The surface this binder covers is a patch of strands, flanked by loops and the end of a helix, where exposed nonpolar side chains lie among acidic ones. It belongs to the electron transfer subunit of bacterial dihydroorotate dehydrogenase B (NAD(+)), and the binder is a nanobody of 119 residues. All structures and binding outcomes here are computed predictions, with none measured by experiment.

Target sequence: MTQYQTLAEVVKKEQIAADIFRLTLRAPEIAGCARPGQFVMVRAMAGIDPLLRRPFSIHQVSSEGNIQILFKRLGKGTTLLARLEAGEQLDLVGPLGNGFDLNGPGKVCLVGGGMGIAPLYFLAREFLRQSIPPRLTVMLGARTREELVTVANDFKDLGVNDLSLATDDGTLGHHGLVLDLMGRQMAREDQWSVYTCGPHPMMKAVAEMARQNEWLCSVSLETMMACGISACLGCAIPRAGLNGNYLHVCKDGPVFDAGEVAWL

Starting nanobody: QVQLVESGGGLVQPGGSLRLSCAASGFSLSDYYNYWVRQAPGKGPEWLSHMSPDGSSIKYTDSVKGRFTISRDNAKNTLYLQMNSLKPDDTAVYYCVAAKPYSPRNVYWGQGTQVTVSS

The predicted pose of the binder on its target:
């Protein structure tokens, strides 16, 4: 797998909600070969310690050689990233990981929650760029309107015509869970290829619905990566099966078939 | 190498019948979900029917229920679609597809066979 280490110039930083940021980074080698579902390892601090790198899903690429990452300010590393300004440099390694497979039959449904929306934007773009795009349905969930509205508009601007939204507090779209939208809008007699990324309970429920309906289902477990370099046990997950081993999200994923994962 | 090859397409009049065949090589159809999918001009792919690996689950989209029948001959490693009461709206390229259970990976497509329903 081809990967690059580069000092990427920060082209732009956007604050799209109180604690949510989007960085546009000049990384033409990564942008040229990245696939949806892949990630970059980002060094927010100086030093050679591998634990100073954090994984972020690639949110978008551009023909000008830029990539984007989307993140929530949750700790020291993401606070440092949120302070970067245009013209500063950021140490990147990527693209890394196994991306989504777009070849499934039937209608396509993307189900994203919280920061799990990040890789699904790139995926939607790649589906829409096919010479004849599939029927594409996108369902996005967040806590509030503020957390969701900008990204939802980005999906609309991309050309997603079938976009449904849910917020926990009801301030945008359906008041409730994105799973409620799936129950209402996805006919069980249809064949779907489902792609999901978000909170573990959401992905578990999506995977179970897909299993019951004999739909194809990919999950991105990018939200479960900690170090991204196999230096910690935080990305080890049980493999499905009676004598299943462990899967490591940073090595074997972040994208898996839902059937490979033991949903505990 | 894995291959799916469709045959049996052609021109028929409305109300007519056709039987499509899909011969698989390099793998057993009974280890995969097997699908029929069609693509009409200028439209995206439309799933029509599938059969589970052991053959115990068969499903159809509403527009073909009662008119189309999926079947499989495991000894010949061949999937079939019997199409009856054909309508002009059935005009499309028809594809055979195989995928591992519950997996969007390892999805194999045939080259397609043209079906044209015209008066």
């Amino acid at each position: 797998m081809t990967q690059y280490q580069t000092l990427a110039e920060v082209v732009k930083k956007e604050q799209i909600a109180a604690d949510i940021f989007r960085l546009t980074l000049r990384a033409p080698e990564i942008a040229g070969c990245a696939r949806p579902g892949q990630f970059v390892m980002v060094r927010a601090m100086a030093g050679i310690d591998p634990l100073l790198r954090r994984p972020f899903s690639i949110h978008q690429v551009s023909s000008e050689g830029n990539i984007q990452i989307l993140f929530k300010r949750l700790g020291k590393g993401t606070t440092l990233l949120a302070r970067l300004e245009a013209g500063e440099q950021l140490d990147l390694v990527g693209p890394l990981g196994n991306g989504f497979d777009l070849n499934g039959p039937g209608k396509v449904c993307l189900v994203g929650g919280g920061m799990g929306i990040a890789p699904l934007y790139f995926l939607a773009r790649e589906f829409l760029r096919q010479s004849i795009p599939p029927r594409l349905t996108v369902m996005l969930g967040a806590r509030t309107r503020e957390e969701l509205v900008t990204v939802a508009n980005d999906f609309k601007d991309l050309g997603v015509n079938d976009l449904s939204l849910a917020t926990d507090d009801g301030t945008l779209g359906h008041h409730g869970l994105v799973l409620d939208l799936m129950g209402r809008q996805m006919a069980r007699e249809d064949q779907w290829s489902v792609y999901t990324c978000g909170p573990h309970p959401m992905m578990k429920a999506v995977a179970e619905m897909a299993r019951q309906n004999e739909w194809l289902c990919s999950v991105s477990l990018e939200t479960m990566m900690a170090c991204g370099i196999s230096a910690c046990l935080g990305c080890a997950i049980p493999r499905a099966g009676l004598n299943g081993n462990y899967l490591h999200v940073c090595k074997d994923g972040p994208v898996f078939d839902a059937g490979e994962v033991a949903w505990l | 190498q894995v291959q799916l090859v469709e045959s049996g397409g052609g021109l028929v009049q409305p109300g007519g019948s056709l039987r499509l065949s899909c011969a698989a090589s390099g793998f057993s159809l009974s280890d995969y979900y097997n699908y029929w999918v069609r693509q009409a001009p200028g439209k995206g792919p439309e799933w029509l029917s599938h059969m589970s690996p052991d053959g115990s689950s068969i499903k159809y989209t509403d527009s073909v229920k009662g008119r189309f029948t999926i079947s499989r001959d495991n000894a010949k490693n061949t999937l079939y679609l019997q199409m009856n009461s054909l309508k002009p709206d059935d005009t499309a390229v028809y594809y055979c597809v195989a995928a591992k259970p519950y997996s969007p990976r390892n999805v194999y497509w045939g080259q397609g066979t043209q079906v044209t329903v015209s008066s």

Numbering runs sequentially along each chain rather than following an antibody scheme. Every substitution is in the binder, and each design is made from and compared with the parent, the best design so far.

Is the S57P+P104E variant a stronger binder? In the parent, S57 in CDR2 hydrogen-bonds to target E214, and P104 in CDR3 rests on the target strand L216, C217 and S218. No, it is predicted to be far weaker. The complex is too uncertain to read, but proline lacks serine's hydroxyl, and glutamate may bring an unwelcome charge to a largely nonpolar spot.

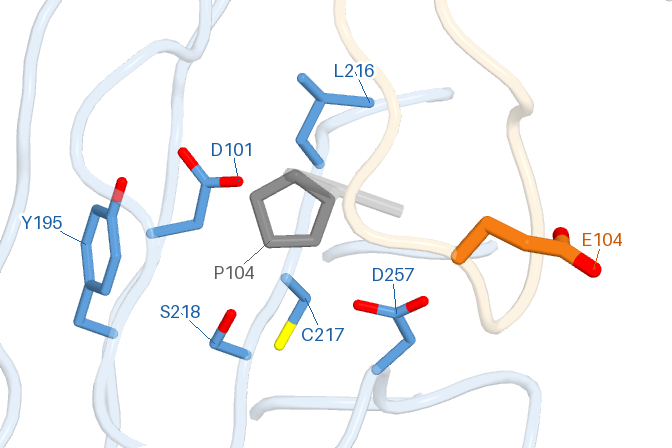
P104E on the parent's pose near target L216, C217 and S218, with the old side chain gray, the new one orange and target residues blue. In every panel, a dashed line is a polar contact in that particular model; the text follows the consensus of the predictions, so the two can differ.

Can Y33F+Y102L be regarded as beneficial for engaging the target? Y33 in CDR1 hydrogen-bonds to target E214, while Y102 in CDR3 bonds to the backbone of target A207 and lies against A210, R211, C217, A258 and G259. No, the pair is modelled as detrimental. F33 still touches target E214, but L102 only grazes target D257, which loses its bonds to binder S103 and R105. Losing the ring may unsettle CDR3, though the missing hydroxyl at 33 could contribute.

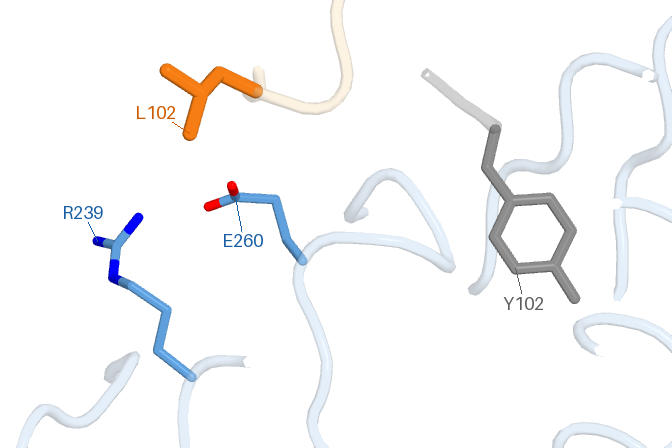
Y102L near target R239 and E260, with the parent laid onto the new pose.

If K59R+S103N were adopted, would it be worth keeping? K59 in CDR2 forms a salt bridge with target E214 and bonds to the backbone of N213; binder S103 hydrogen-bonds to target D257. No, predicted binding declines. R59 reaches the backbones of target R188 and N213 without the salt bridge, N103 finds no lasting partner, and binder Y102 loses part of its hold. Both replacements may be too long for the original pairings.

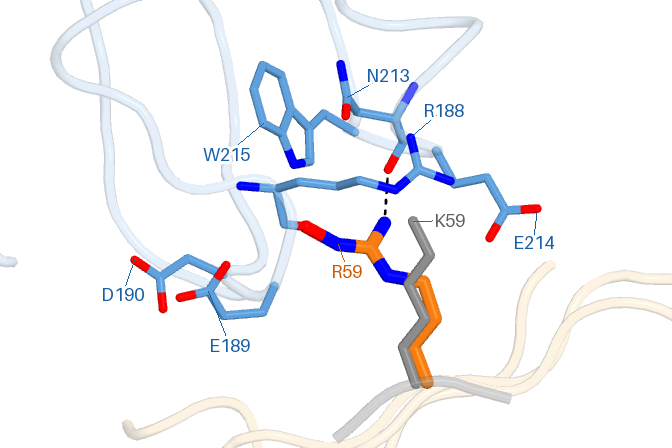
K59R near target R188, N213 and E214.

Does Y35R+Y102E make a stronger binder? Y35 in CDR1 sits against target P105 and Q191, and binder Y102 covers the patch around target R211. No, computed binding is far weaker. No reliable placement emerges. Trading two rings for charges probably sacrifices packing, and the glutamate could be repelled by target D257 and E260.

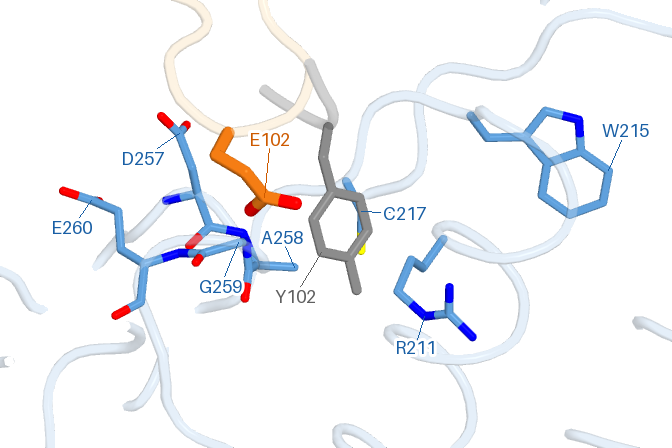
Y102E on the parent's pose near target R211, D257 and E260.

Is Y35V+S103T beneficial for engagement? It replaces the ring lying on target P105 and Q191 and the serine bonded to target D257. No, it is predicted to be highly detrimental. Without a trustworthy pose the cause is conjecture: valine may fall short of the target, or threonine's extra methyl may crowd the loop.

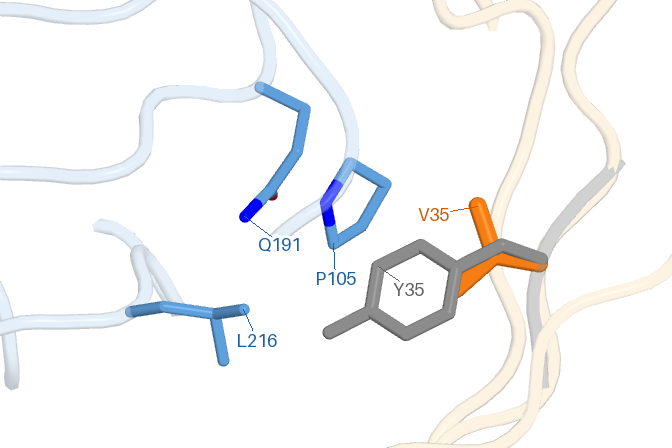
Y35V on the parent's pose near target P105, Q191 and L216.

Would S57M+N106S be worth keeping? S57 supplies a hydrogen bond to target E214, whereas N106 in CDR3 merely brushes target D101. No, modelled binding declines sharply, and the binder has no dependable position. Methionine may be too bulky here, but the parent's modest contacts do not explain so large a drop.

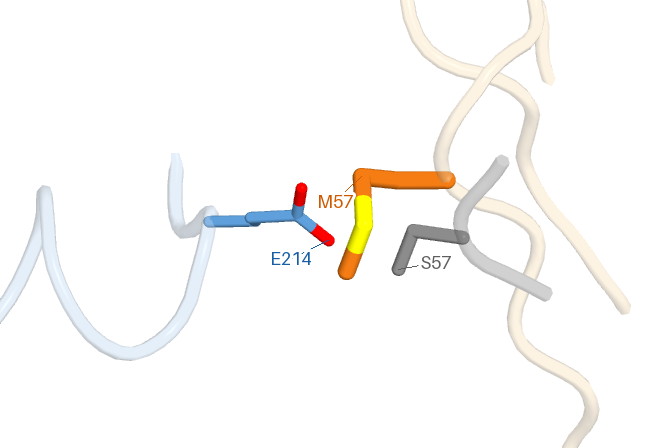
S57M beside target E214.

Is the V97M+R105Q variant a stronger binder? In CDR3, V97 touches target P105, while R105 forms salt bridges with target D257 and E260 and contacts V255 and F256. No, it is expected to be far weaker. The new contacts cannot be assigned with confidence. Crowding at target P105 and loss of the positive charge are both plausible causes.

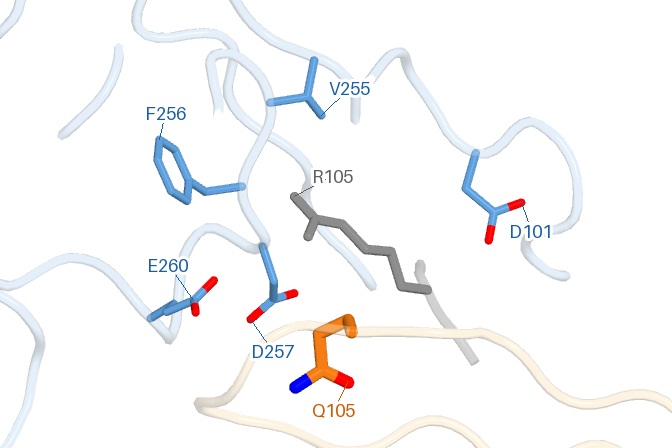
R105Q near target V255, F256, D257 and E260.

Can Y102G+R105N be counted as beneficial? It removes both the ring beside target R211 and the charge paired with target D257 and E260. No, it is predicted to be inconsequential, and the parent stays. G102 makes a backbone hydrogen bond to target D257, N105 skims target D101, and binder K59 and S103 lose their bonds to target E214 and D257. The contacts do not explain why this costs so little, but neither original side chain appears indispensable.

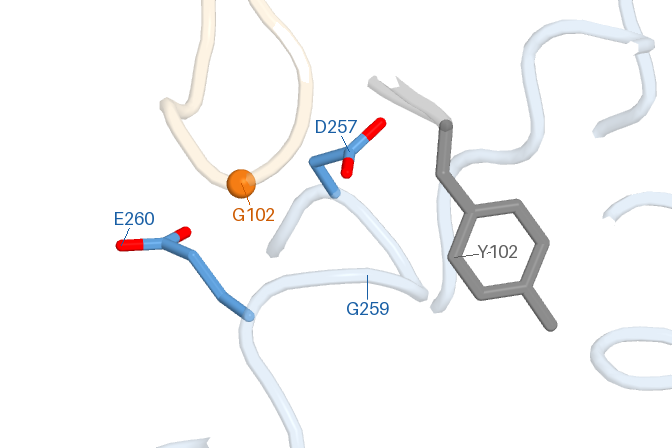
Y102G near target D257, G259 and E260, with the parent laid onto the new pose.

If Y102I+R105K were adopted, would it earn its place? The same contacts, around target R211 and with D257 and E260, are at stake. No, computed binding declines. Both new side chains make only glancing contact, and binder Y33, K59 and S103 lose polar bonds. Keeping a positive charge at 105 seems insufficient to preserve the parent's arrangement.

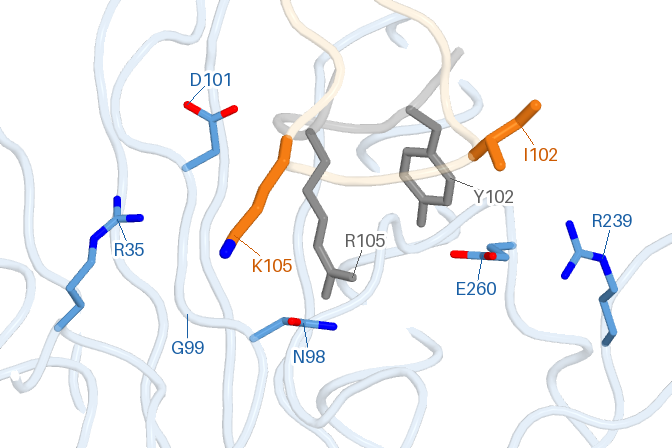
Y102I+R105K near target D101, R239 and E260, with the parent laid onto the new pose.

Does P104L+V107I give a stronger binder? P104 lies on target L216, C217 and S218, and V107 in CDR3 meets target N103 and G104. Yes, it is predicted to be stronger and becomes the parent. L104 keeps the strand contacts, extends to target S193 and Y195, and hydrogen-bonds through its backbone to D257. I107 touches only lightly, and binder R105 trades its salt bridges for backbone hydrogen bonds. Leucine offers a longer nonpolar reach and a backbone NH that proline lacks, making it the likelier contributor, although the substitutions are not tested separately.

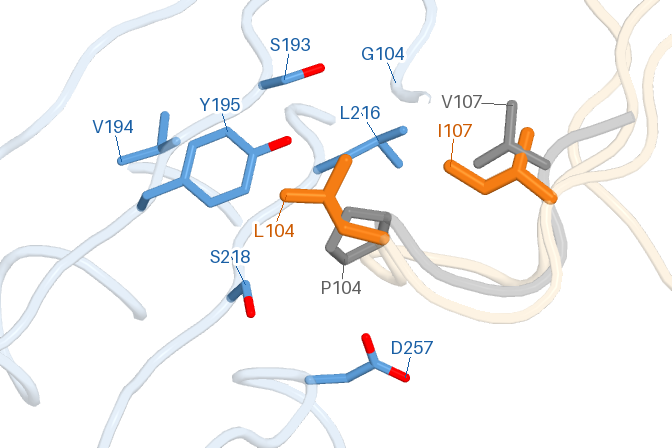
P104L+V107I near target G104, S193, Y195, L216 and D257.

Can Y102W+I107V be regarded as beneficial? In this parent, Y102 rests only on target R211, and binder I107 grazes target N103, G104, P105 and L216. Yes, it is modelled as beneficial and is carried forward. W102 spreads across target A207, A210, R211, A258 and G259 and bonds to the A207 backbone. The restored V107 remains peripheral, while binder R105 regains its salt bridge with target E260. The broad indole plausibly suits this patch, though the return to valine may help too.

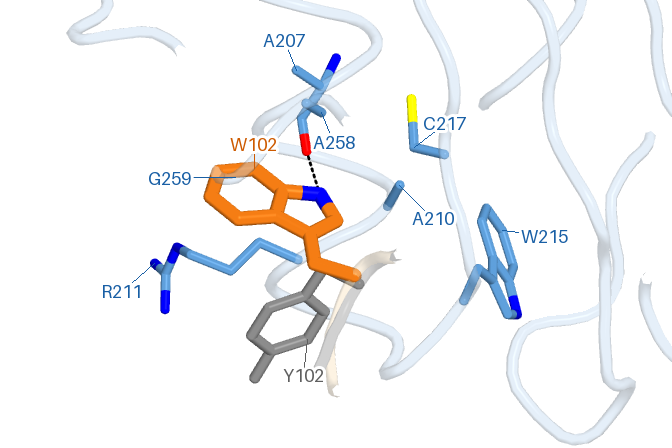
Y102W near target A207, A210, R211, A258 and G259.

Would Y35R+V107I be worth adopting? Y35 still leans on target P105 and Q191, and binder V107 has only faint contacts. No, predicted binding declines. R35 hydrogen-bonds to target Q191 and the E214 backbone, and both new residues meet target L216. However, binder positions 35 and 97 come off target P105, and binder Y33 and K59 lose bonds to target E214. The new polar contacts apparently fail to repay these losses.

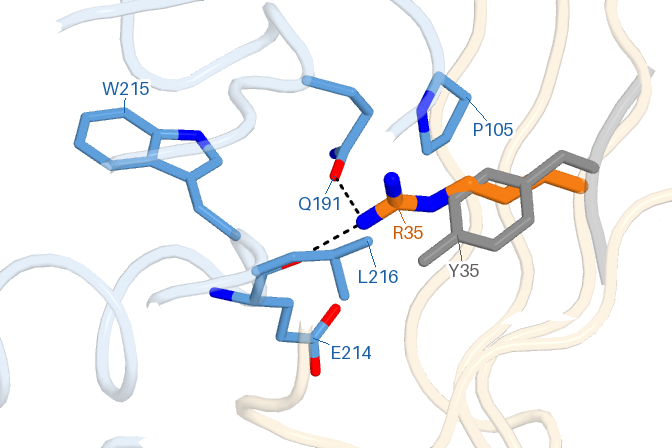
Y35R near target P105, Q191, E214 and L216.

Is the Y33F+P53V variant a stronger binder? Y33 hydrogen-bonds to target E214, while P53 in CDR2 has no persistent contact. Yes, it is computed to be stronger and becomes the parent. F33 lies against target E214 and L216, and V53 stays off the target. Binder S57 and K59 release target E214, with K59 gaining contacts to target R188 and E189. Nonpolar packing may outweigh the lost bonds, or V53 may reshape its loop. Since Y33F fares worse when paired with Y102L, context seems to matter.

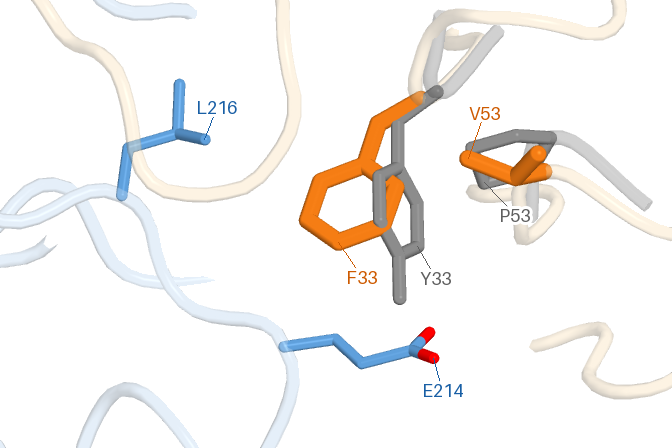
Y33F+P53V with target E214 and L216.

Does F33S+L104A benefit engagement? F33 covers target E214 and L216, and binder L104 spans the target strands around Y195 and L216. No, it is predicted to be detrimental. S33 makes no stable contact, A104 retains only the backbone bond to target D257, and binder H50 loses its hydrogen bond to target E214. The small side chains probably leave useful surface uncovered.

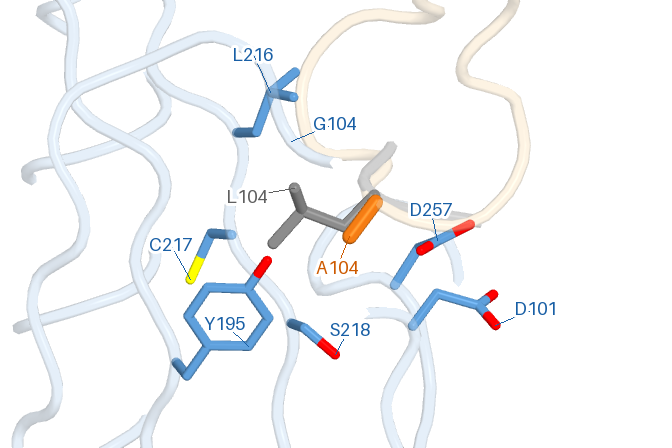
L104A near target Y195, L216, S218 and D257.

If S52D+V97I were adopted, would it be worth keeping? S52 in CDR2 just reaches target E214, and binder V97 sits against target P105. No, modelled binding declines steeply. D52 puts a negative charge beside target E214, while I97 hardly meets target P105 and the binder's framework residues V37 and W109 lose contact with it. Charge repulsion, a disturbed fit around the proline, or both could be responsible.

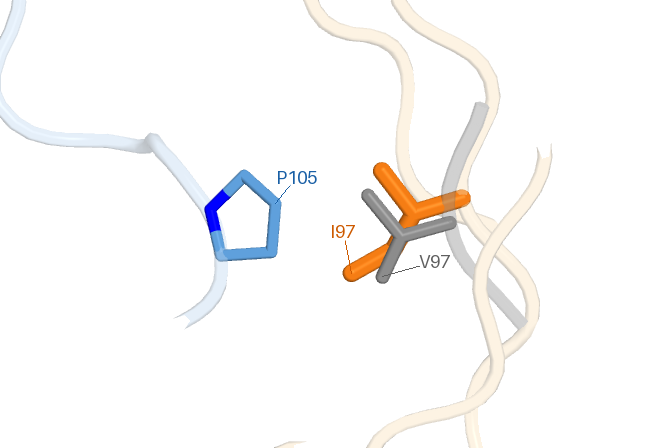
V97I beside target P105.

The best design overall carries Y33F+P53V+Y102W+P104L. It is predicted to bind far better than the starting nanobody, with a confidently modelled interface.

Final sequence: QVQLVESGGGLVQPGGSLRLSCAASGFSLSDYFNYWVRQAPGKGPEWLSHMSVDGSSIKYTDSVKGRFTISRDNAKNTLYLQMNSLKPDDTAVYYCVAAKPWSLRNVYWGQGTQVTVSS

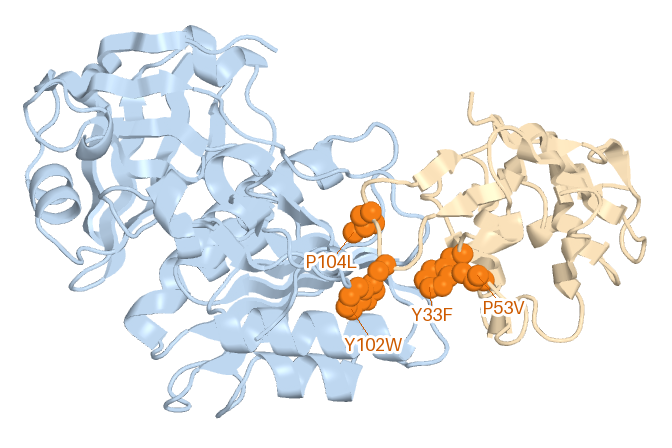
The final complex, with the target pale blue, the binder pale orange and the side chains that differ from the start as orange spheres.

The predictions favor a binder that covers this target's nonpolar patches with well-fitted side chains: leucine at 104 on the strands around target Y195 and L216, tryptophan at 102 beside target R211, and phenylalanine at 33 against target E214 and L216. Binder Y35, V37, V97 and W109 gather around target P105, and binder W47 lies along target E189 to Q191. Around this packing, the predictions favor polar partners: binder H50 for target E214, binder K59 for the backbones of target R188 and N213, and binder S103 and R105 for target D257, with R105 also pairing with target D101.

Because the substitutions come in pairs, the warnings for single positions are tentative. The predictions disfavor designs that put acidic side chains at 52, 102 or 104 near this acidic surface, shrink 33 and 104 together, replace Y35 or S57, or enlarge V97 or S103.